# Editing an antibody Fv against an AraC family regulator from Bizionia

The target, an AraC family transcriptional regulator from Bizionia: MNMLHNIAQGLEHSEQIVLKNLFNSESSNLTAVSLKREVILPKRIASTKTKILVVKGEIDFNMEGQSFRLAMFDTYNVPLEQAYCIQAYNDAVFLVLAEH

The starting Fv: VH: EVQLVESGGGLVQPGGSLRLSCAASGFTDDNYITHWVRQAPGKGLEWVASILSFPGKTSYADSVKGRFTISADTSKNTAYLQMNSLRAEDTAVYYCARVPIYSSEAYSLNYLAYWGQGTLVTVSS VL: DIQMTQSPSSLSASVGDRVTITCRASQSISSYLAWYQQKPGSAPSLLIYSASSLQSGVPSRFSGSRSGTDFTLTISSLQPEDFATYYCQQYYDSRSLTFGQGTKVEIK

The site lies mostly on strands, including target residues I17, E38–L41, D60, N62, M63 and A83–C85, with loops supplying Q16, R37, K43 and E64. Binder residues carry H: or L: for the heavy or light chain, target residues have no prefix, and numbering is sequential along each chain.

All structures and outcomes here are computed, not measured: changes in binding reflect how a structure prediction model rates each variant's interface. Each step edits the template, the best design so far.

## Step 1: L:Y92L

Problem: L:Y92 in CDR-L3 lies against R37 and forms a backbone hydrogen bond with it. What does leucine do here?

Solution: The variant ranks worse, and the template stays. It cannot be placed reliably on the target, so its contacts are unknown. An aromatic ring may suit arginine's flat, charged end better than a branched aliphatic chain does.

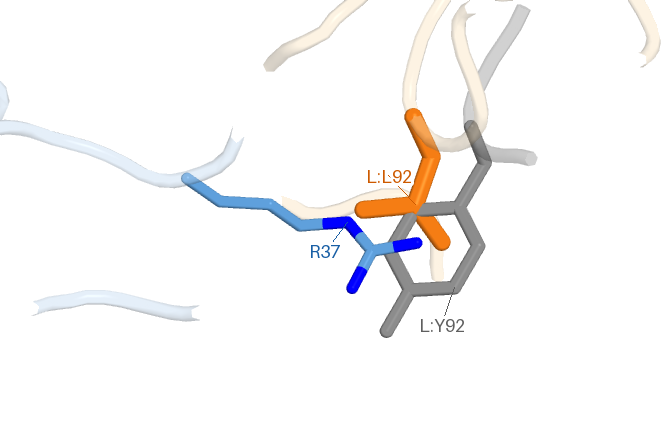
L:Y92L beside R37, with the old side chain gray, the new one orange and target residues blue. Here and below, any dashes link polar atoms that lie close in one sampled model; the discussion ignores those that don't recur across predictions.

## Step 2: H:L52N/H:P55Q/H:Y107F

Problem: In CDR-H2, H:L52 touches I40, and H:P55 touches N62 and M63. H:Y107 in CDR-H3 pairs its backbone with that of I40. How does replacing all three fare?

Solution: Predicted affinity is lower, and the binding geometry is uncertain. Putting polar amides against I40 and M63 may cost hydrophobic contact, but no single edit can be blamed.

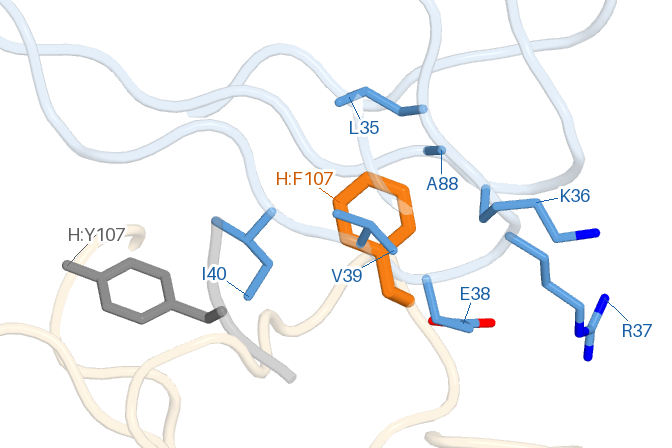
H:Y107F, laid onto the earlier design's pose, with L35 through I40 and A88.

## Step 3: L:Y92E

Problem: L:Y92 rests against the positively charged R37. What happens with a negatively charged glutamate instead?

Solution: It ranks worse, with no dependable structure to inspect. A salt bridge is chemically possible, but opposite charge apparently does not make up for the ring's broad surface.

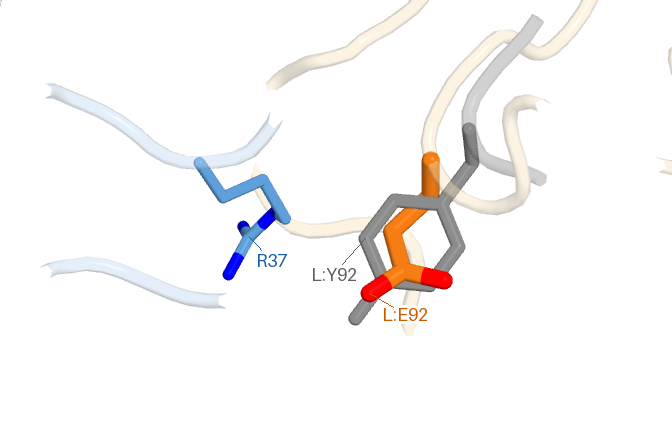
L:Y92E beside R37.

## Step 4: H:F54L/H:S108D/L:Y92R

Problem: H:F54 in CDR-H2 nestles among K43, M63, E64, A83 and Y84. H:S108 in CDR-H3 has no consistent partner, and L:Y92 meets R37. What follows from editing them together?

Solution: Predicted affinity falls, and the new contacts are unresolved. Leucine may fill the phenylalanine's niche less fully, and arginine may repel R37, though these effects cannot be separated from that of the aspartate.

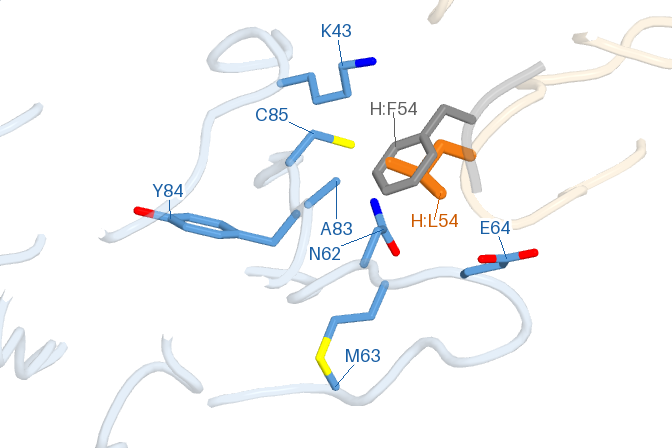
H:F54L among K43, N62–E64 and A83–C85.

## Step 5: L:Y32H

Problem: L:Y32 in CDR-L1 also leans on R37. How does histidine compare?

Solution: Histidine ranks worse and leaves the Fv's placement in doubt. Its smaller, more polar ring is plausibly a poorer partner for arginine.

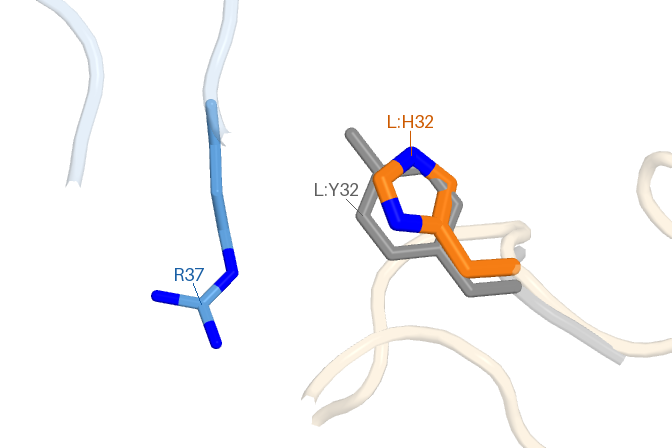
L:Y32H beside R37.

## Step 6: H:F54P/H:Y107H/H:L109G

Problem: H:F54 occupies the niche around M63 and Y84, H:Y107 bonds to the I40 backbone, and H:L109 in CDR-H3 grazes R37. What do proline, histidine and glycine bring?

Solution: They give lower predicted affinity and no trustworthy complex. Loss of the phenyl ring could be responsible, as could loop shapes altered by rigid proline and flexible glycine.

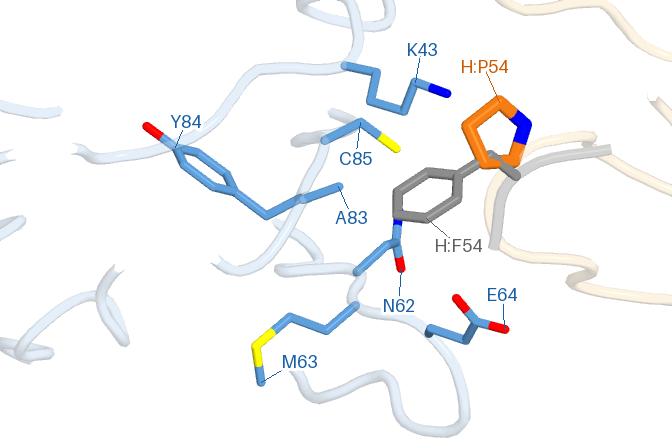
H:F54P, laid onto the earlier design's pose, with K43, N62–E64 and A83–C85.

## Step 7: H:Y107N

Problem: H:Y107 holds I40 through a hydrogen bond between backbones. What if its side chain becomes asparagine?

Solution: Predicted affinity is about unchanged, and the template keeps tyrosine. The asparagine only brushes Q16 and V39, and the I40 bond is no longer seen. This position seems to contribute little in the current arrangement.

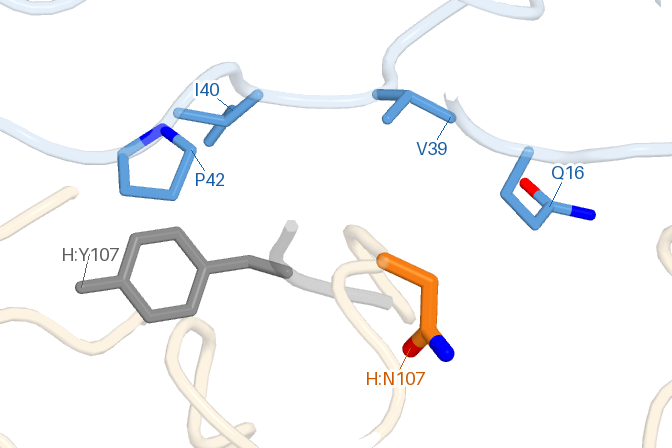
H:Y107N with Q16, V39, I40 and P42.

## Step 8: L:S94G

Problem: L:S94 in CDR-L3 forms a hydrogen bond with E38. What comes of removing its side chain?

Solution: The variant ranks better and becomes the template. L:G94 still reaches E38, now through a backbone hydrogen bond. The gain may come from the loop settling where that bond can form.

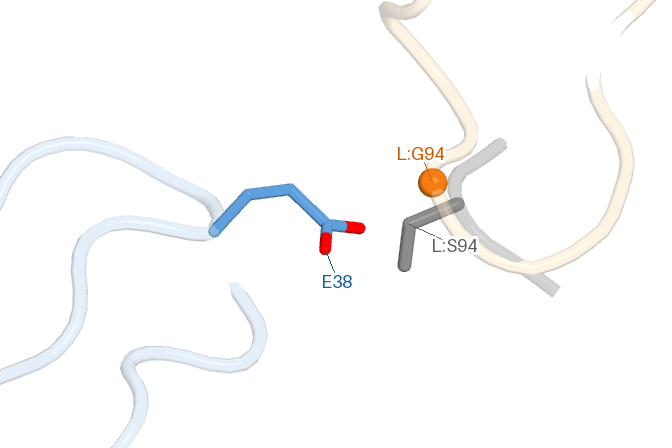
L:S94G beside E38.

## Step 9: L:Y92R

Problem: In the new template, L:Y92 still lies against R37 and keeps its backbone hydrogen bond. How does arginine fare as the only edit?

Solution: Predicted affinity is far lower. No reliable geometry emerges, but trading the ring for a positive charge beside R37 probably adds repulsion to lost packing.

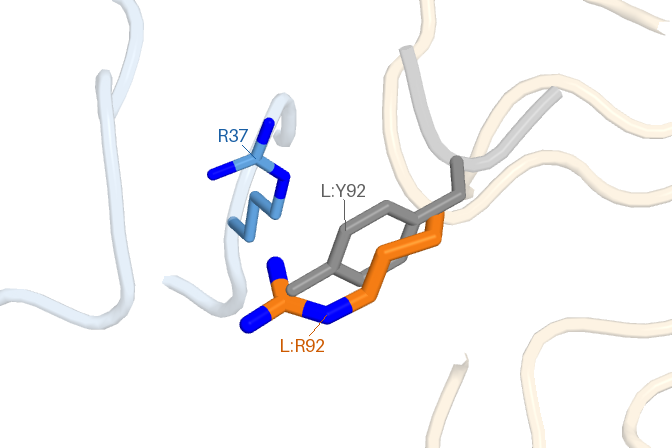
L:Y92R beside R37.

## Step 10: H:F54N/H:S103G/H:Y107H

Problem: H:F54 now touches C85 as well as K43, M63, E64, A83 and Y84. In CDR-H3, H:S103 makes no lasting contact, and H:Y107 skims Q16, V39 and I40. Where does this triple edit rank?

Solution: It ranks far worse, and its contacts cannot be assigned. A small polar asparagine in the phenylalanine's niche is a reasonable suspect, although the other edits may contribute.

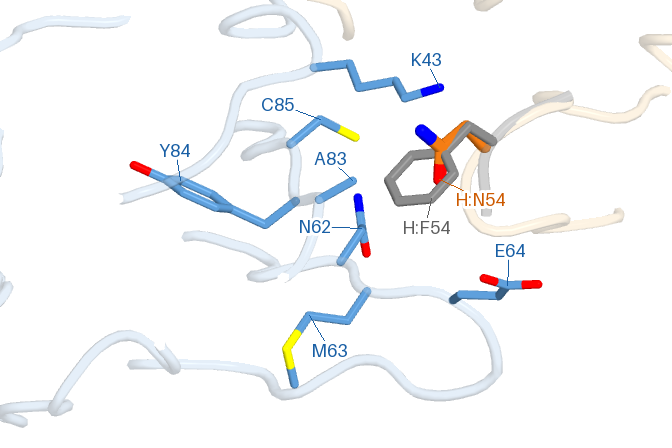
H:F54N, laid onto the earlier design's pose, with K43, N62–E64 and A83–C85.

## Step 11: H:P55A

Problem: H:P55, next to that phenylalanine, sits against N62. What does alanine change?

Solution: Predicted affinity is higher, so H:P55A joins L:S94G in the template. Alanine keeps the N62 contact and adds a hydrogen bond between its backbone and that of Q66. Proline lacks an amide hydrogen and restricts the backbone, so replacing it plausibly permits this pairing.

Elsewhere, H:L52 shifts from I40 to N62, and H:Y107 settles against I17 and V39. The benefit may therefore extend beyond CDR-H2.

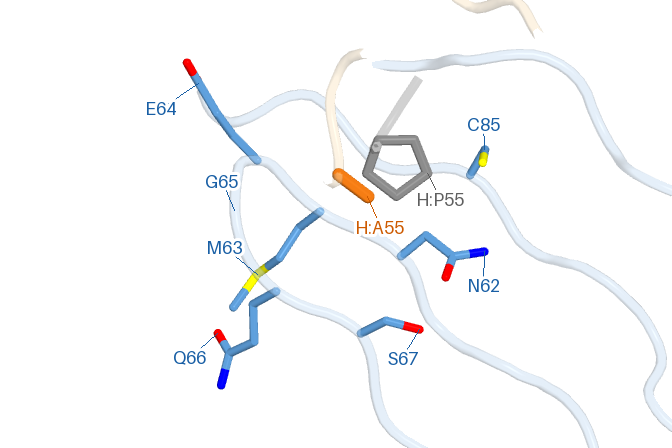
H:P55A with N62 through S67 and C85.

## Step 12: H:Y107H

Problem: H:Y107 now lies across Q16, I17 and V39. What is the effect of histidine alone?

Solution: The design ranks worse. H:H107 pairs its backbone with I40, while H:S108 loses its own backbone bond there. H:I33 leaves I40, and H:L109 leaves E38. New contacts, from H:K57 to S67 and Q87 and from L:R95 to Y89, apparently do not compensate. Unlike in step 7, the tyrosine has side-chain packing to lose, which may explain the different outcome.

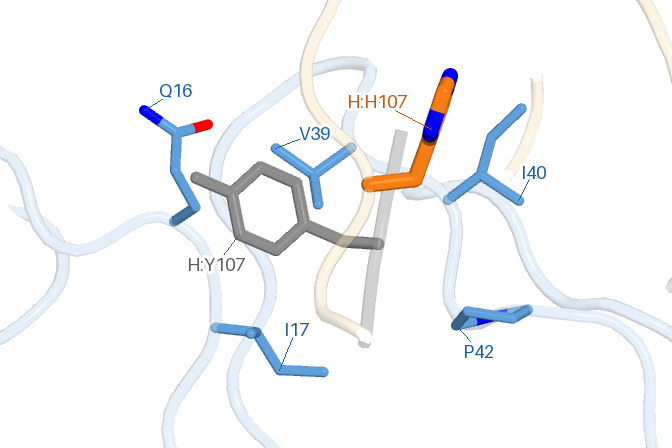
H:Y107H with Q16, I17, V39, I40 and P42.

## Step 13: H:L109Y

Problem: H:L109 rests on E38 and V39. How does a larger, aromatic side chain do?

Solution: Predicted affinity is lower. H:Y109 touches Q16 instead, and H:Y107 loses Q16, I17 and V39. The added bulk seems to displace that neighbour, at a cost not repaid by new hydrogen bonds from H:K57 to Q87 and H:N110 to E38, or by L:R95 meeting Y89.

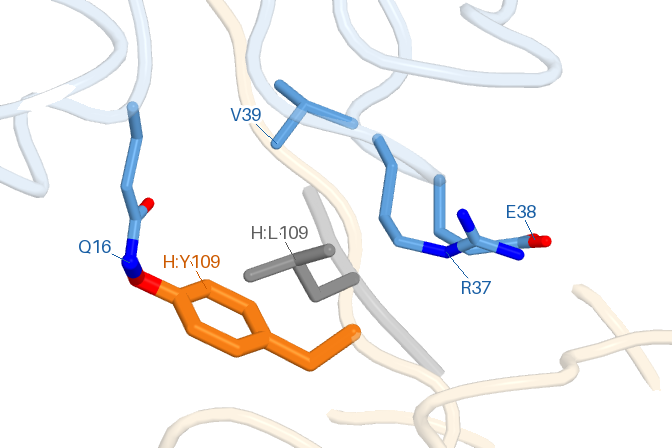
H:L109Y with Q16, R37, E38 and V39.

## Step 14: H:I33A/H:L52F/H:L109Y

Problem: H:I33 in CDR-H1 contacts I40, H:L52 contacts N62 and C85, and H:L109 contacts E38 and V39. What if the first shrinks while the others grow?

Solution: The combination ranks worse. H:A33 has no stable contact, while H:F52 adds I40 to N62 and C85, and H:Y109 moves to I40. H:K57 gains S67, but H:Y107 loses Q16 and V39, and H:S108 loses its backbone bond to I40. A disturbed CDR-H3 is again a likely cause, though the individual edits' shares are unknown.

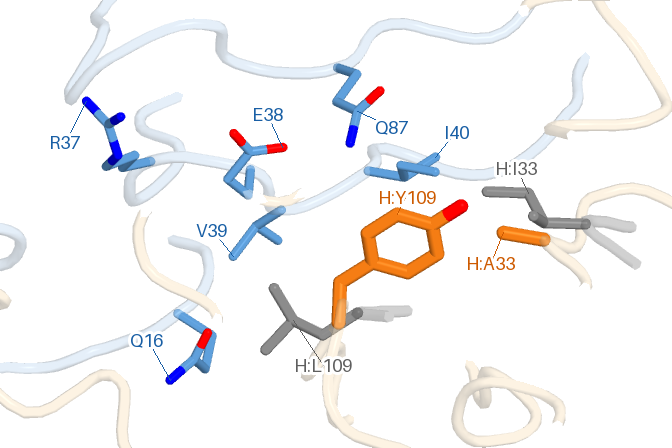
H:L109Y and H:I33A with Q16, R37 through I40 and Q87.

## Step 15: H:L52I/H:A106D/L:G94S

Problem: H:L52 lies against N62 and C85, H:A106 in CDR-H3 grazes I40, L41 and P42, and L:G94 has its backbone bond to E38. What results from these edits, one of which restores the starting serine?

Solution: Predicted affinity is higher, and all three enter the template. L:S94 keeps the backbone bond to E38 and adds hydrogen bonds to E38 and Q87, so that backbone bond does not require glycine. H:I52 only lightly touches N62 and C85, as H:D106 does I17, L41 and P42. H:K57 gains contact with S67 and L:Y32 bonds to Q16, while H:I33 leaves I40. The richer polar network may explain the gain, but no edit is tested alone.

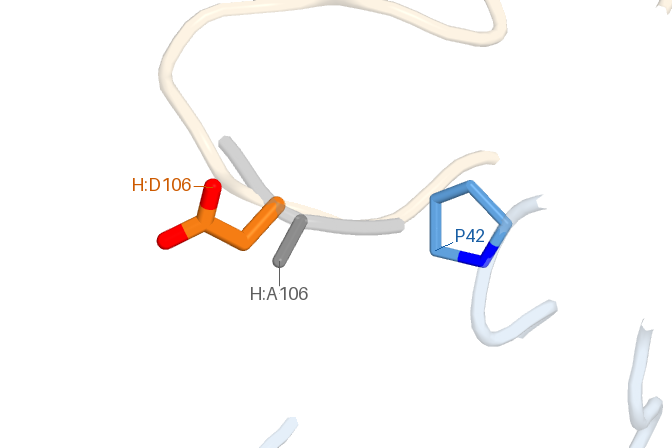
H:A106D beside P42.

## The final design: H:L52I/H:P55A/H:A106D

The design from step 15 is the best overall and ranks far better than the start, with a confidently predicted interface. Its light chain is back to the starting sequence.

The final Fv: VH: EVQLVESGGGLVQPGGSLRLSCAASGFTDDNYITHWVRQAPGKGLEWVASIISFAGKTSYADSVKGRFTISADTSKNTAYLQMNSLRAEDTAVYYCARVPIYSSEDYSLNYLAYWGQGTLVTVSS VL: DIQMTQSPSSLSASVGDRVTITCRASQSISSYLAWYQQKPGSAPSLLIYSASSLQSGVPSRFSGSRSGTDFTLTISSLQPEDFATYYCQQYYDSRSLTFGQGTKVEIK

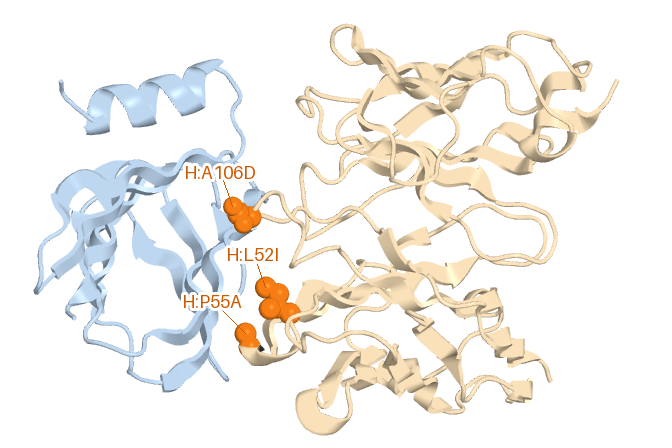
The final complex, with the target pale blue, the binder pale orange and side chains that differ from the start as orange spheres.

## What this target wants from a binder

The predictions favor tyrosines at L:32 and L:92, both against R37. They also favor keeping H:F54 among K43, M63, E64 and A83–C85, although it is only ever replaced alongside other edits. Next door, alanine at H:55 is preferred to proline, but its Q66 bond is not among the final contacts.

Along Q16, I17 and E38–I40, the favored arrangement has tyrosine at H:107, a backbone bond from H:S108 to I40, and leucine at H:109. At L:94, a small residue with a backbone bond to E38 appears useful. The final model also has salt bridges from H:D30 to K43 and H:K57 to D60, and like charges close together at L:D93 with E38 and L:R95 with R69. None of these four binder positions is tested.

The predictions argue against leucine or a charged residue at L:92, especially arginine, against histidine at L:32 or H:107, and against tyrosine's bulk at H:109. Variants that gain scattered contacts while loosening CDR-H3's hold on the target rank worse.